User: The target is an HD domain-containing protein from Euryarchaeota: MYKNEQEAISALVHDQAMFKVEHYTRKIKEMEKKYNMVFPEFEARIKGTTNKEIFEEWDDFILWESYVKALQYWSKMA

The starting binder is an antibody Fv: VH: EVQLQESGPSLVKPSQTLSLTCSVTGDISNIRSWNWIRKFPGNKLEYMGYIFDDGEIFYSPSLKSRISITRDTSKNQHYLQLNSVTSEDTATYYCASTSEEHPGLLAYWGQGTTLTVSS VL: DIVMTQSHKFMSTSVGHRVSITCKASQDSVQYVAWYQQKPGQSPKLLIYWADMRATGVPDRFTGSGSGTDFTLTISNVQSEDLADYFCQQLGNIDRTFGGGTKLEIK

A model of the two together, with the target as the first chain:
Amino acid sequence: MYKNEQEAISALVHDQAMFKVEHYTRKIKEMEKKYNMVFPEFEARIKGTTNKEIFEEWDDFILWESYVKALQYWSKMA
Amino acid sequence: EVQLQESGPSLVKPSQTLSLTCSVTGDISNIRSWNWIRKFPGNKLEYMGYIFDDGEIFYSPSLKSRISITRDTSKNQHYLQLNSVTSEDTATYYCASTSEEHPGLLAYWGQGTTLTVSS
Amino acid sequence: DIVMTQSHKFMSTSVGHRVSITCKASQDSVQYVAWYQQKPGQSPKLLIYWADMRATGVPDRFTGSGSGTDFTLTISNVQSEDLADYFCQQLGNIDRTFGGGTKLEIK
């Protein structure tokens, strides 16, 4: 395995990871502005309520959770 | 634009209940949560818990069996109660609130009140 | 659950210099980090959120950086009024744990 090849692959992965981190951070900030809270607070509220008929909030929970998990994934490679 | 002020006793005996009040003035229409934080003599901060504007509560796991946070919306006050105190609960206690500009963050803080647990 | 470690309890600098205060999270991928300033005799004040965003009214000489587990608050052109304790805080989970604090002294 060539040293220059390993360095090139590592640089490409890092660049993609930085782009993905920026992308999911922006998505998370949009959710924070929409609900005026952070994800751990939103998660606690959604899981604590018995009224599940607000589809927009459940859709947003699924999305927001996916953004948080994606951010955690890509942050490891940045 | 929002001001918070802690009040209560400065001395409590071991095994008793610590009770503190946070009084709030100013425009609270955009505040989502009311929080308690304490600072120990070694300068360590500990997040204790919150009550949300709709009444939802969170308590730190280390305090969960002893802590109660409540609110009186008619008086713009919220309260901290900590049961069965020991000398390890000696600290400066702060109340704090969020703002619309900084979701989830402690944007407004009270002056703090020092409470000593001693026999 | 997430431990936030500030490895230097004390740091010393001079007016006009640059100083960097570090904070390390016990779990990787913690991205939501805030920094607070507490001047002598005052309450904490929010400086930085989302690791690198300045709160309203915070001077440009305060900058935050970092991702994953390693976070830094940098103060450029240090002023005498920057004498304070500095605390990081994680908001990646509901426990909202603070770091142990760093006291900045100005000579």

Where does it sit?

Expert: It is modelled on a mostly helical surface. Every structure and binding outcome here is computed, and none comes from a measurement. Antibody residues carry HC or LC for heavy or light chain, numbered sequentially along each; unprefixed residues are the target's.

In CDR-H1, HC Arg32 hydrogen-bonds to the Tyr35 backbone. In CDR-H2, HC Phe52 rests against Met37, Glu41 and Arg45, and HC Asp54 forms a salt bridge with Arg45. HC Pro103 in CDR-H3 meets Glu32, Asn36 and Met37. LC Trp50 in CDR-L2 covers Thr25, Ile28, Lys29, Glu32 and Leu71, while LC Arg96 in CDR-L3 pairs with Glu41. This design is the initial baseline.

User: What happens with HC F52I and S99Q plus LC Q31H and I94L?

Expert: The mutant comes out behind in the prediction, in a different pose. HC Ile52 touches Asn36 instead of Met37, Glu41 and Arg45, and LC Leu94 moves from Pro40 to Met37 and Glu41. LC His31 loses the hydrogen bond to Ser75, and HC Gln99 has no lasting contact. No single mutation can be blamed.

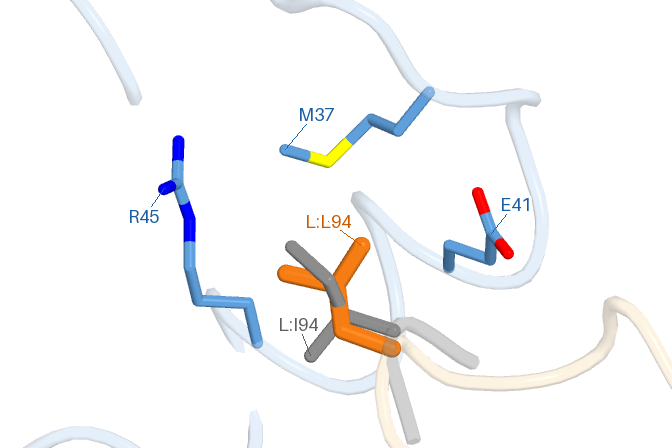
LC I94L near Met37, Glu41 and Arg45, with the old binder laid onto the new pose, the old side chain gray, the new one orange and target residues blue. In every panel, a dashed line is a polar contact in that particular model; some don't hold up in repeat predictions, and the text doesn't count them.

User: What about HC E100K alone?

Expert: It is predicted to be severely damaging. HC Glu100 in CDR-H3 only grazes Asn36, yet with lysine the complex has no reliable placement. That faint contact does not explain the loss, though charge reversal might disturb the loop or its electrostatic fit.

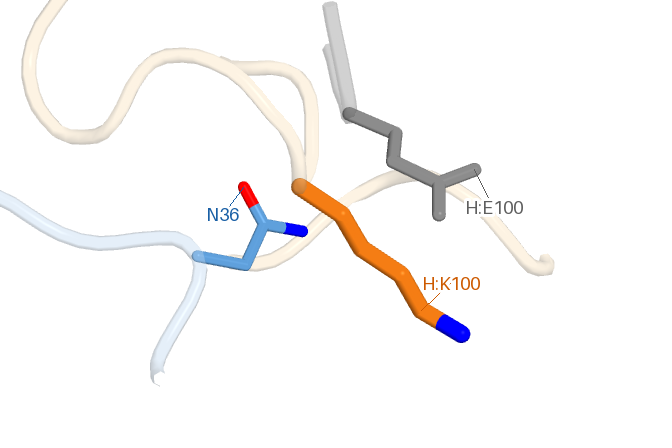
HC E100K near Asn36, with the mutant laid onto the baseline pose.

User: And HC E56L and L105R with LC V30I and I94L?

Expert: Predicted binding is improved, and this becomes the baseline. HC Leu56 adds Ala44 to the existing Arg45 contact. HC Arg105 forms a salt bridge with Glu32, and LC Ile30 reaches Leu71 and Gln72, both from positions previously without steady contact. LC Leu94 adds Glu41 to Pro40.

Elsewhere, HC Asp53 pairs with Arg45, LC Tyr32 hydrogen-bonds to the Phe39 backbone, and Met37 trades HC Phe52 for HC Arg32. Extra nonpolar packing and complementary charges plausibly help, but the four mutations share the credit.

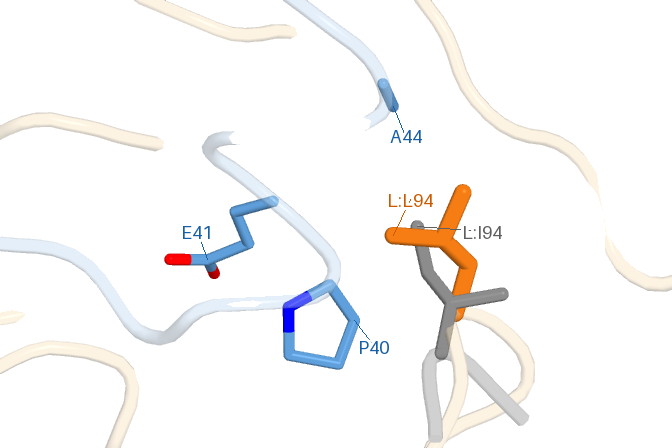
LC I94L beside Pro40, Glu41 and Ala44.

User: How does HC G104N with LC L91Y fare?

Expert: The pair is predicted to weaken binding. Both positions go from marginal contact to lying against Val38, and HC Asn104 hydrogen-bonds to Glu32. New contacts also appear with Gln72 and Lys29. However, Glu32 loses its salt bridge to HC Arg105 and its hydrogen bond to LC Tyr32, so the larger side chains may displace better interactions.

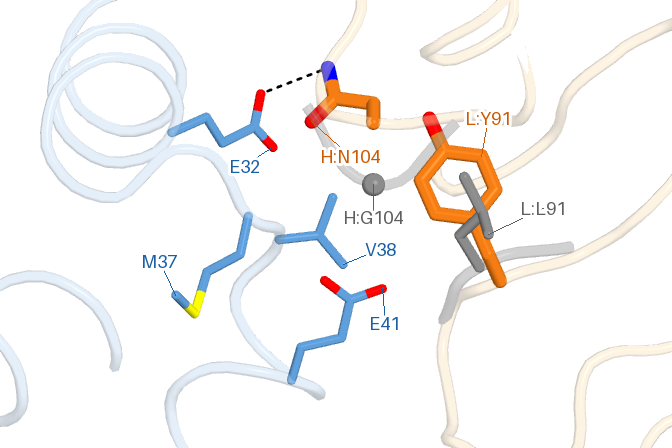
HC G104N and LC L91Y among Glu32, Met37, Val38 and Glu41.

User: What does HC D53T do?

Expert: Predicted binding is reduced. Neutral threonine cannot keep the aspartate's salt bridge with Arg45 and finds no other steady partner. HC Arg32 also loses its hydrogen bond to Tyr35, suggesting that the aspartate helps organize neighboring loops as well.

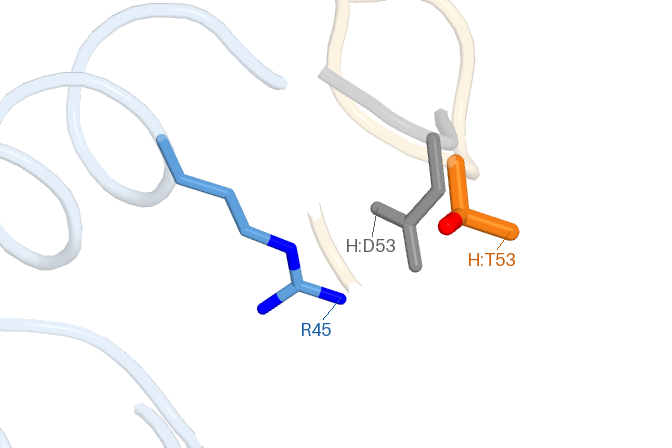
HC D53T beside Arg45.

User: Suppose HC R32I is combined with LC L94P?

Expert: That comes out behind in the prediction. HC Ile32 keeps Asn36 but gives up Met37 and the Tyr35 hydrogen bond, which its side chain cannot make. LC Pro94 merely brushes Pro40 and Ala44, where leucine lies against Pro40 and Glu41. Either loss could outweigh removing a positive charge near Arg45.

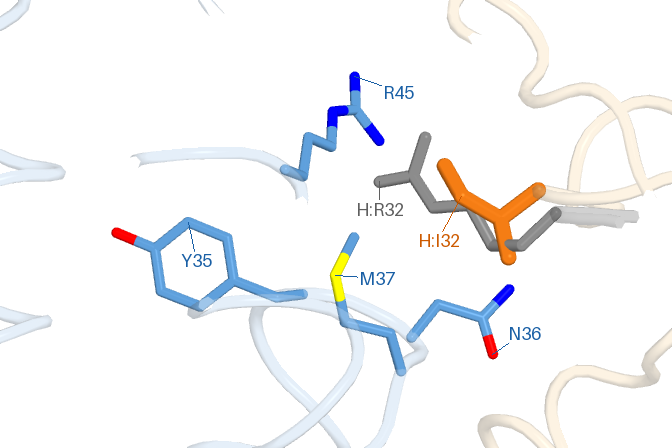
HC R32I with Tyr35, Asn36, Met37 and Arg45.

User: What about HC S99Q and G104N together?

Expert: They are predicted to weaken binding greatly. The original CDR-H3 residues only skim Asn36, Met37, Val38 and Glu41, but the mutant has no dependable pose. The loop may need small residues here, although neither mutation is tested alone.

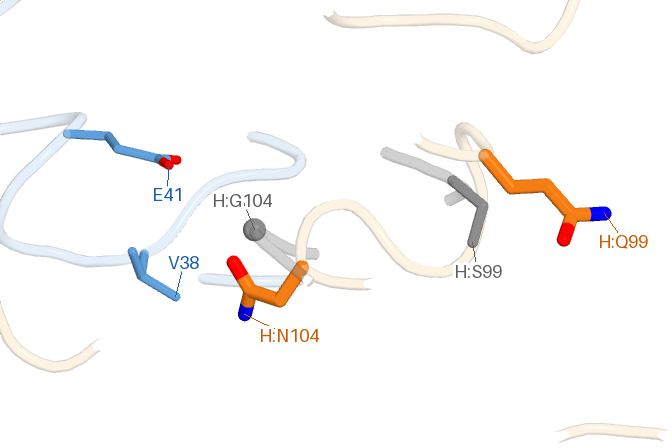
HC G104N and S99Q near Val38 and Glu41.

User: And LC Q31L with Y32F?

Expert: This pair is predicted to strengthen binding and is carried into the baseline. In CDR-L1, LC Leu31 settles against Leu71, whereas the glutamine by now only grazes Val21 and Thr25. Without the hydroxyl, LC Phe32 gives up hydrogen bonds to Glu32 and the Phe39 backbone, shifting from Val38 to Thr25 and Ile28.

HC Tyr50 gains Glu41 and HC Phe52 regains Met37, while HC Arg32 leaves Met37 and HC Asp53 loses its salt bridge. The likely benefit is a nonpolar loop face meeting nonpolar helical residues.

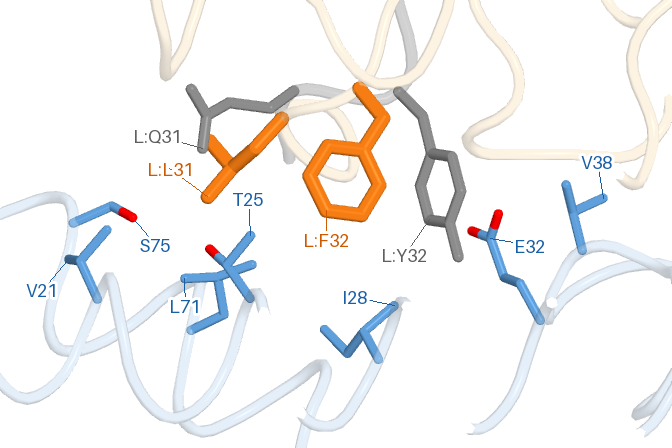
LC Y32F and Q31L with Val21, Thr25, Ile28, Glu32, Val38, Leu71 and Ser75.

User: How does HC F52H compare?

Expert: It falls behind in the prediction. Histidine keeps the Met37 and Glu41 contacts and even adds a hydrogen bond to Glu41. Phenylalanine's larger, less polar ring probably suits the methionine better, and a new hydrogen bond need not repay the cost of burying polar atoms.

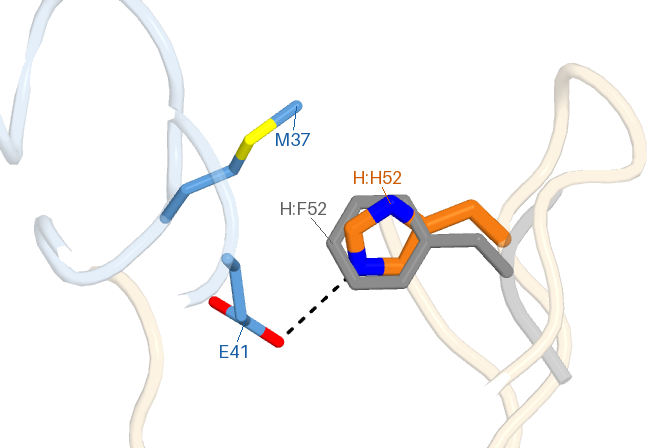
HC F52H against Met37 and Glu41.

User: What if HC F52H comes with LC R96A?

Expert: Predicted binding is sharply reduced, and no convincing pose emerges. Alanine can supply neither the arginine's packing nor its salt bridge with Glu41. Since HC F52H alone costs less, LC Arg96 appears important, at least alongside the histidine.

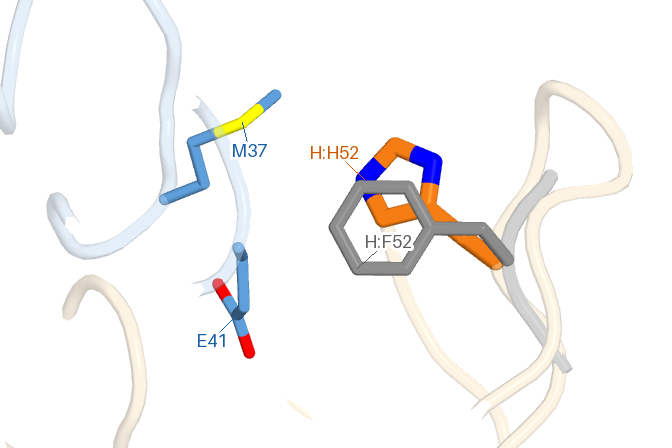
HC F52H near Met37 and Glu41, with the mutant laid onto the baseline pose.

User: And HC R32N with F58I?

Expert: These are predicted to be tolerated, with little change, so the baseline stays. HC Asn32 still touches Asn36 and hydrogen-bonds to its backbone instead of Tyr35's, without placing a positive charge near Arg45. HC position 58 has no steady contact either way, and LC Arg96 loses its packing on Glu41. One backbone hydrogen bond seems able to replace another.

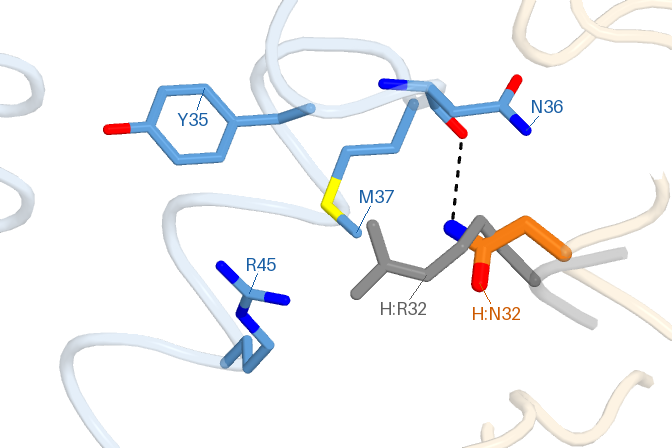
HC R32N with Tyr35, Asn36, Met37 and Arg45.

User: What about HC F52H with LC M53S?

Expert: The combination is predicted to be damaging. HC His52 retains Met37 and Glu41, and LC position 53 only brushes Lys29 before and after. HC Arg32 gains Met37 and the LC Ser29 backbone hydrogen-bonds to Gln72, but these apparently do not offset the histidine.

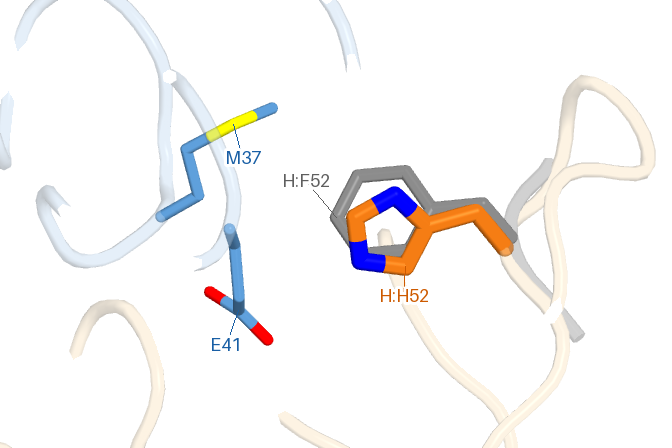
HC F52H beside Met37 and Glu41.

User: Does LC N93S change anything?

Expert: Yes, it is predicted to weaken binding. Both side chains make only glancing contact with Pro40, so local contacts do not explain it. HC Tyr50 loses Glu41, which hints at an indirect effect through CDR-L3.

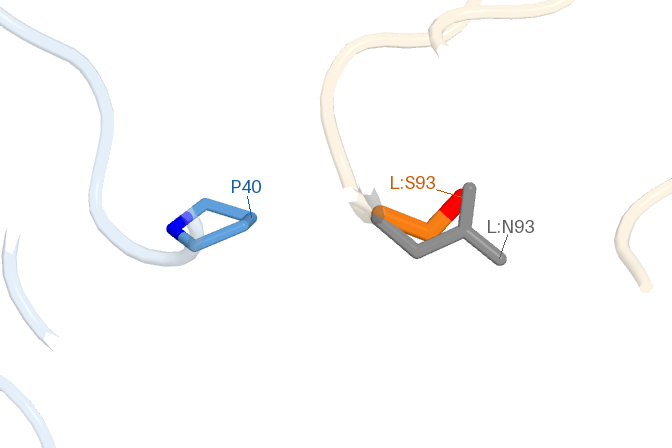
LC N93S near Pro40.

User: How about HC D54F with LC D28Y, S29I and L94E?

Expert: Predicted binding is essentially unchanged, and none is carried forward. HC Phe54 exchanges the Arg45 salt bridge for packing against Met37 and Arg45. LC Tyr28 turns faint contacts with Gln72 and Lys76 into firm ones and hydrogen-bonds to Ser75. LC Ile29 loses a slight touch on Gln72, and LC Glu94 keeps Pro40 but leaves the like-charged Glu41. Gains and losses may cancel.

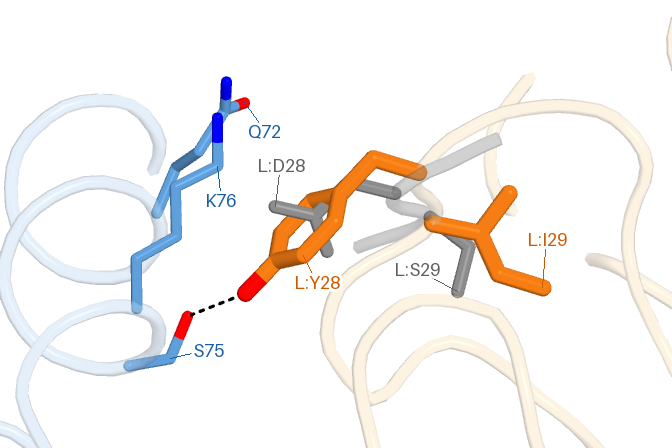
LC D28Y and S29I near Gln72, Ser75 and Lys76.

User: What happens with LC F32Y and L94I?

Expert: These reversions come out behind in the prediction. LC Tyr32 recovers its hydrogen bonds to Glu32 and the Phe39 backbone, lying against Val38 and Pro40 instead of Thr25 and Ile28. LC Ile94 and HC Tyr50 both lose Glu41, and HC Phe52 loses Met37. Packing again seems worth more than the hydrogen bonds, though the two mutations cannot be separated.

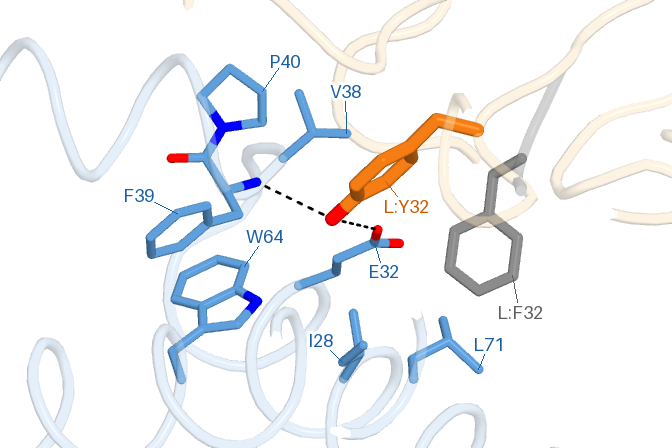
LC F32Y with Ile28, Glu32, Val38, Phe39, Pro40, Trp64 and Leu71.

User: And LC G92F?

Expert: It is predicted to be advantageous and joins the baseline. Like the glycine, phenylalanine hardly reaches Pro40, so direct contacts do not account for the gain. Replacing a flexible glycine might steady CDR-L3 or support its neighbors.

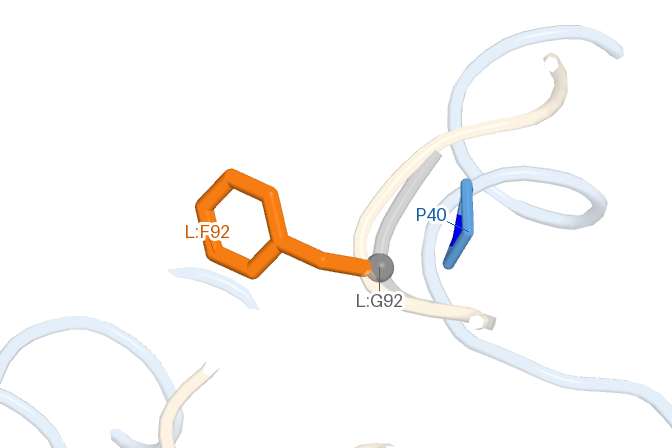
LC G92F near Pro40.

User: What about HC P103G with LC L91M?

Expert: Predicted binding is reduced. Proline fits against Glu32, Asn36 and Met37, whereas glycine only skims the latter two and probably loosens CDR-H3. LC Met91 gains Val38 in place of a faint Pro40 contact, but LC Asp28 loses packing on Gln72 and LC Phe32 loses Val68, which it touches in this baseline. Either mutation could contribute.

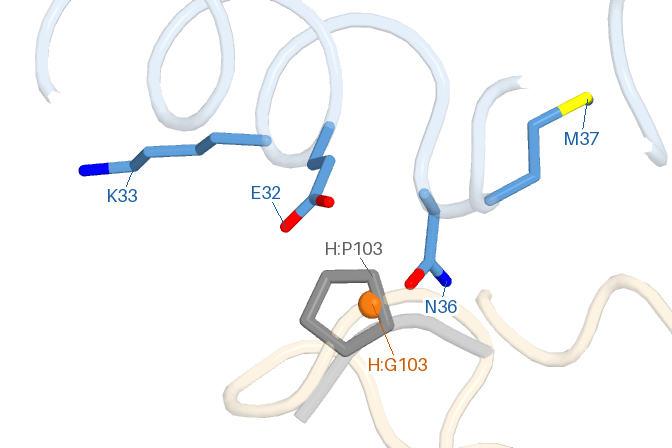
HC P103G with Glu32, Lys33, Asn36 and Met37.

User: Which design is best overall?

Expert: The one carrying HC E56L and L105R with LC V30I, Q31L, Y32F, G92F and I94L. It comes out far ahead of the start in the prediction, with a confidently modelled interface.

Its sequence is: VH: EVQLQESGPSLVKPSQTLSLTCSVTGDISNIRSWNWIRKFPGNKLEYMGYIFDDGLIFYSPSLKSRISITRDTSKNQHYLQLNSVTSEDTATYYCASTSEEHPGRLAYWGQGTTLTVSS VL: DIVMTQSHKFMSTSVGHRVSITCKASQDSILFVAWYQQKPGQSPKLLIYWADMRATGVPDRFTGSGSGTDFTLTISNVQSEDLADYFCQQLFNLDRTFGGGTKLEIK

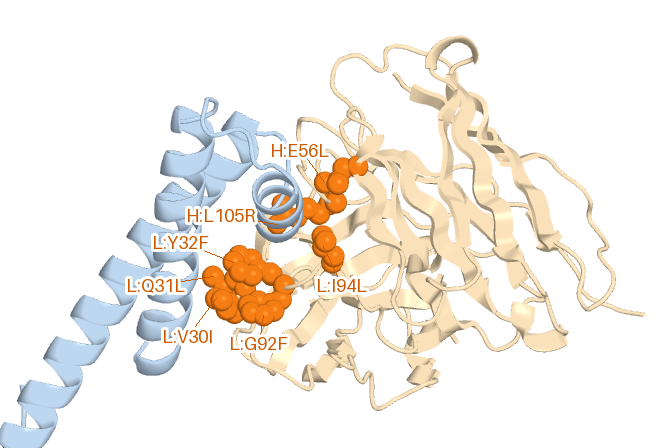
The whole final complex, with the target pale blue, the binder pale orange and side chains that differ from the start as orange spheres.

User: So what does this target want from a binder?

Expert: The predictions favor nonpolar coverage of its helices. LC Ile30, Leu31 and Phe32 gather around Leu71, with Val68 and Gln72 alongside, while LC Trp50 spans Thr25 to Glu32. Met37 is served by HC Phe52 and Pro103, Pro40 by LC Leu94, and Ala44 by HC Leu56. Phenylalanine is also favored at LC 92, for unclear reasons.

Opposite charges complete the interface: HC Arg105 for Glu32, LC Arg96 for Glu41 and HC Asp54 for Arg45, although an aromatic at HC 54 is tolerated in combination. At HC 32, they favor a side chain that hydrogen-bonds to the backbone at Tyr35 or Asn36.

They disfavor histidine at HC 52, threonine at HC 53, lysine at HC 100 and serine at LC 93. Combinations that enlarge HC Ser99 or Gly104, or remove HC Pro103 or LC Arg96, also fare poorly in the predictions. Above all, they argue against gaining a hydrogen bond at the expense of good packing or an existing salt bridge.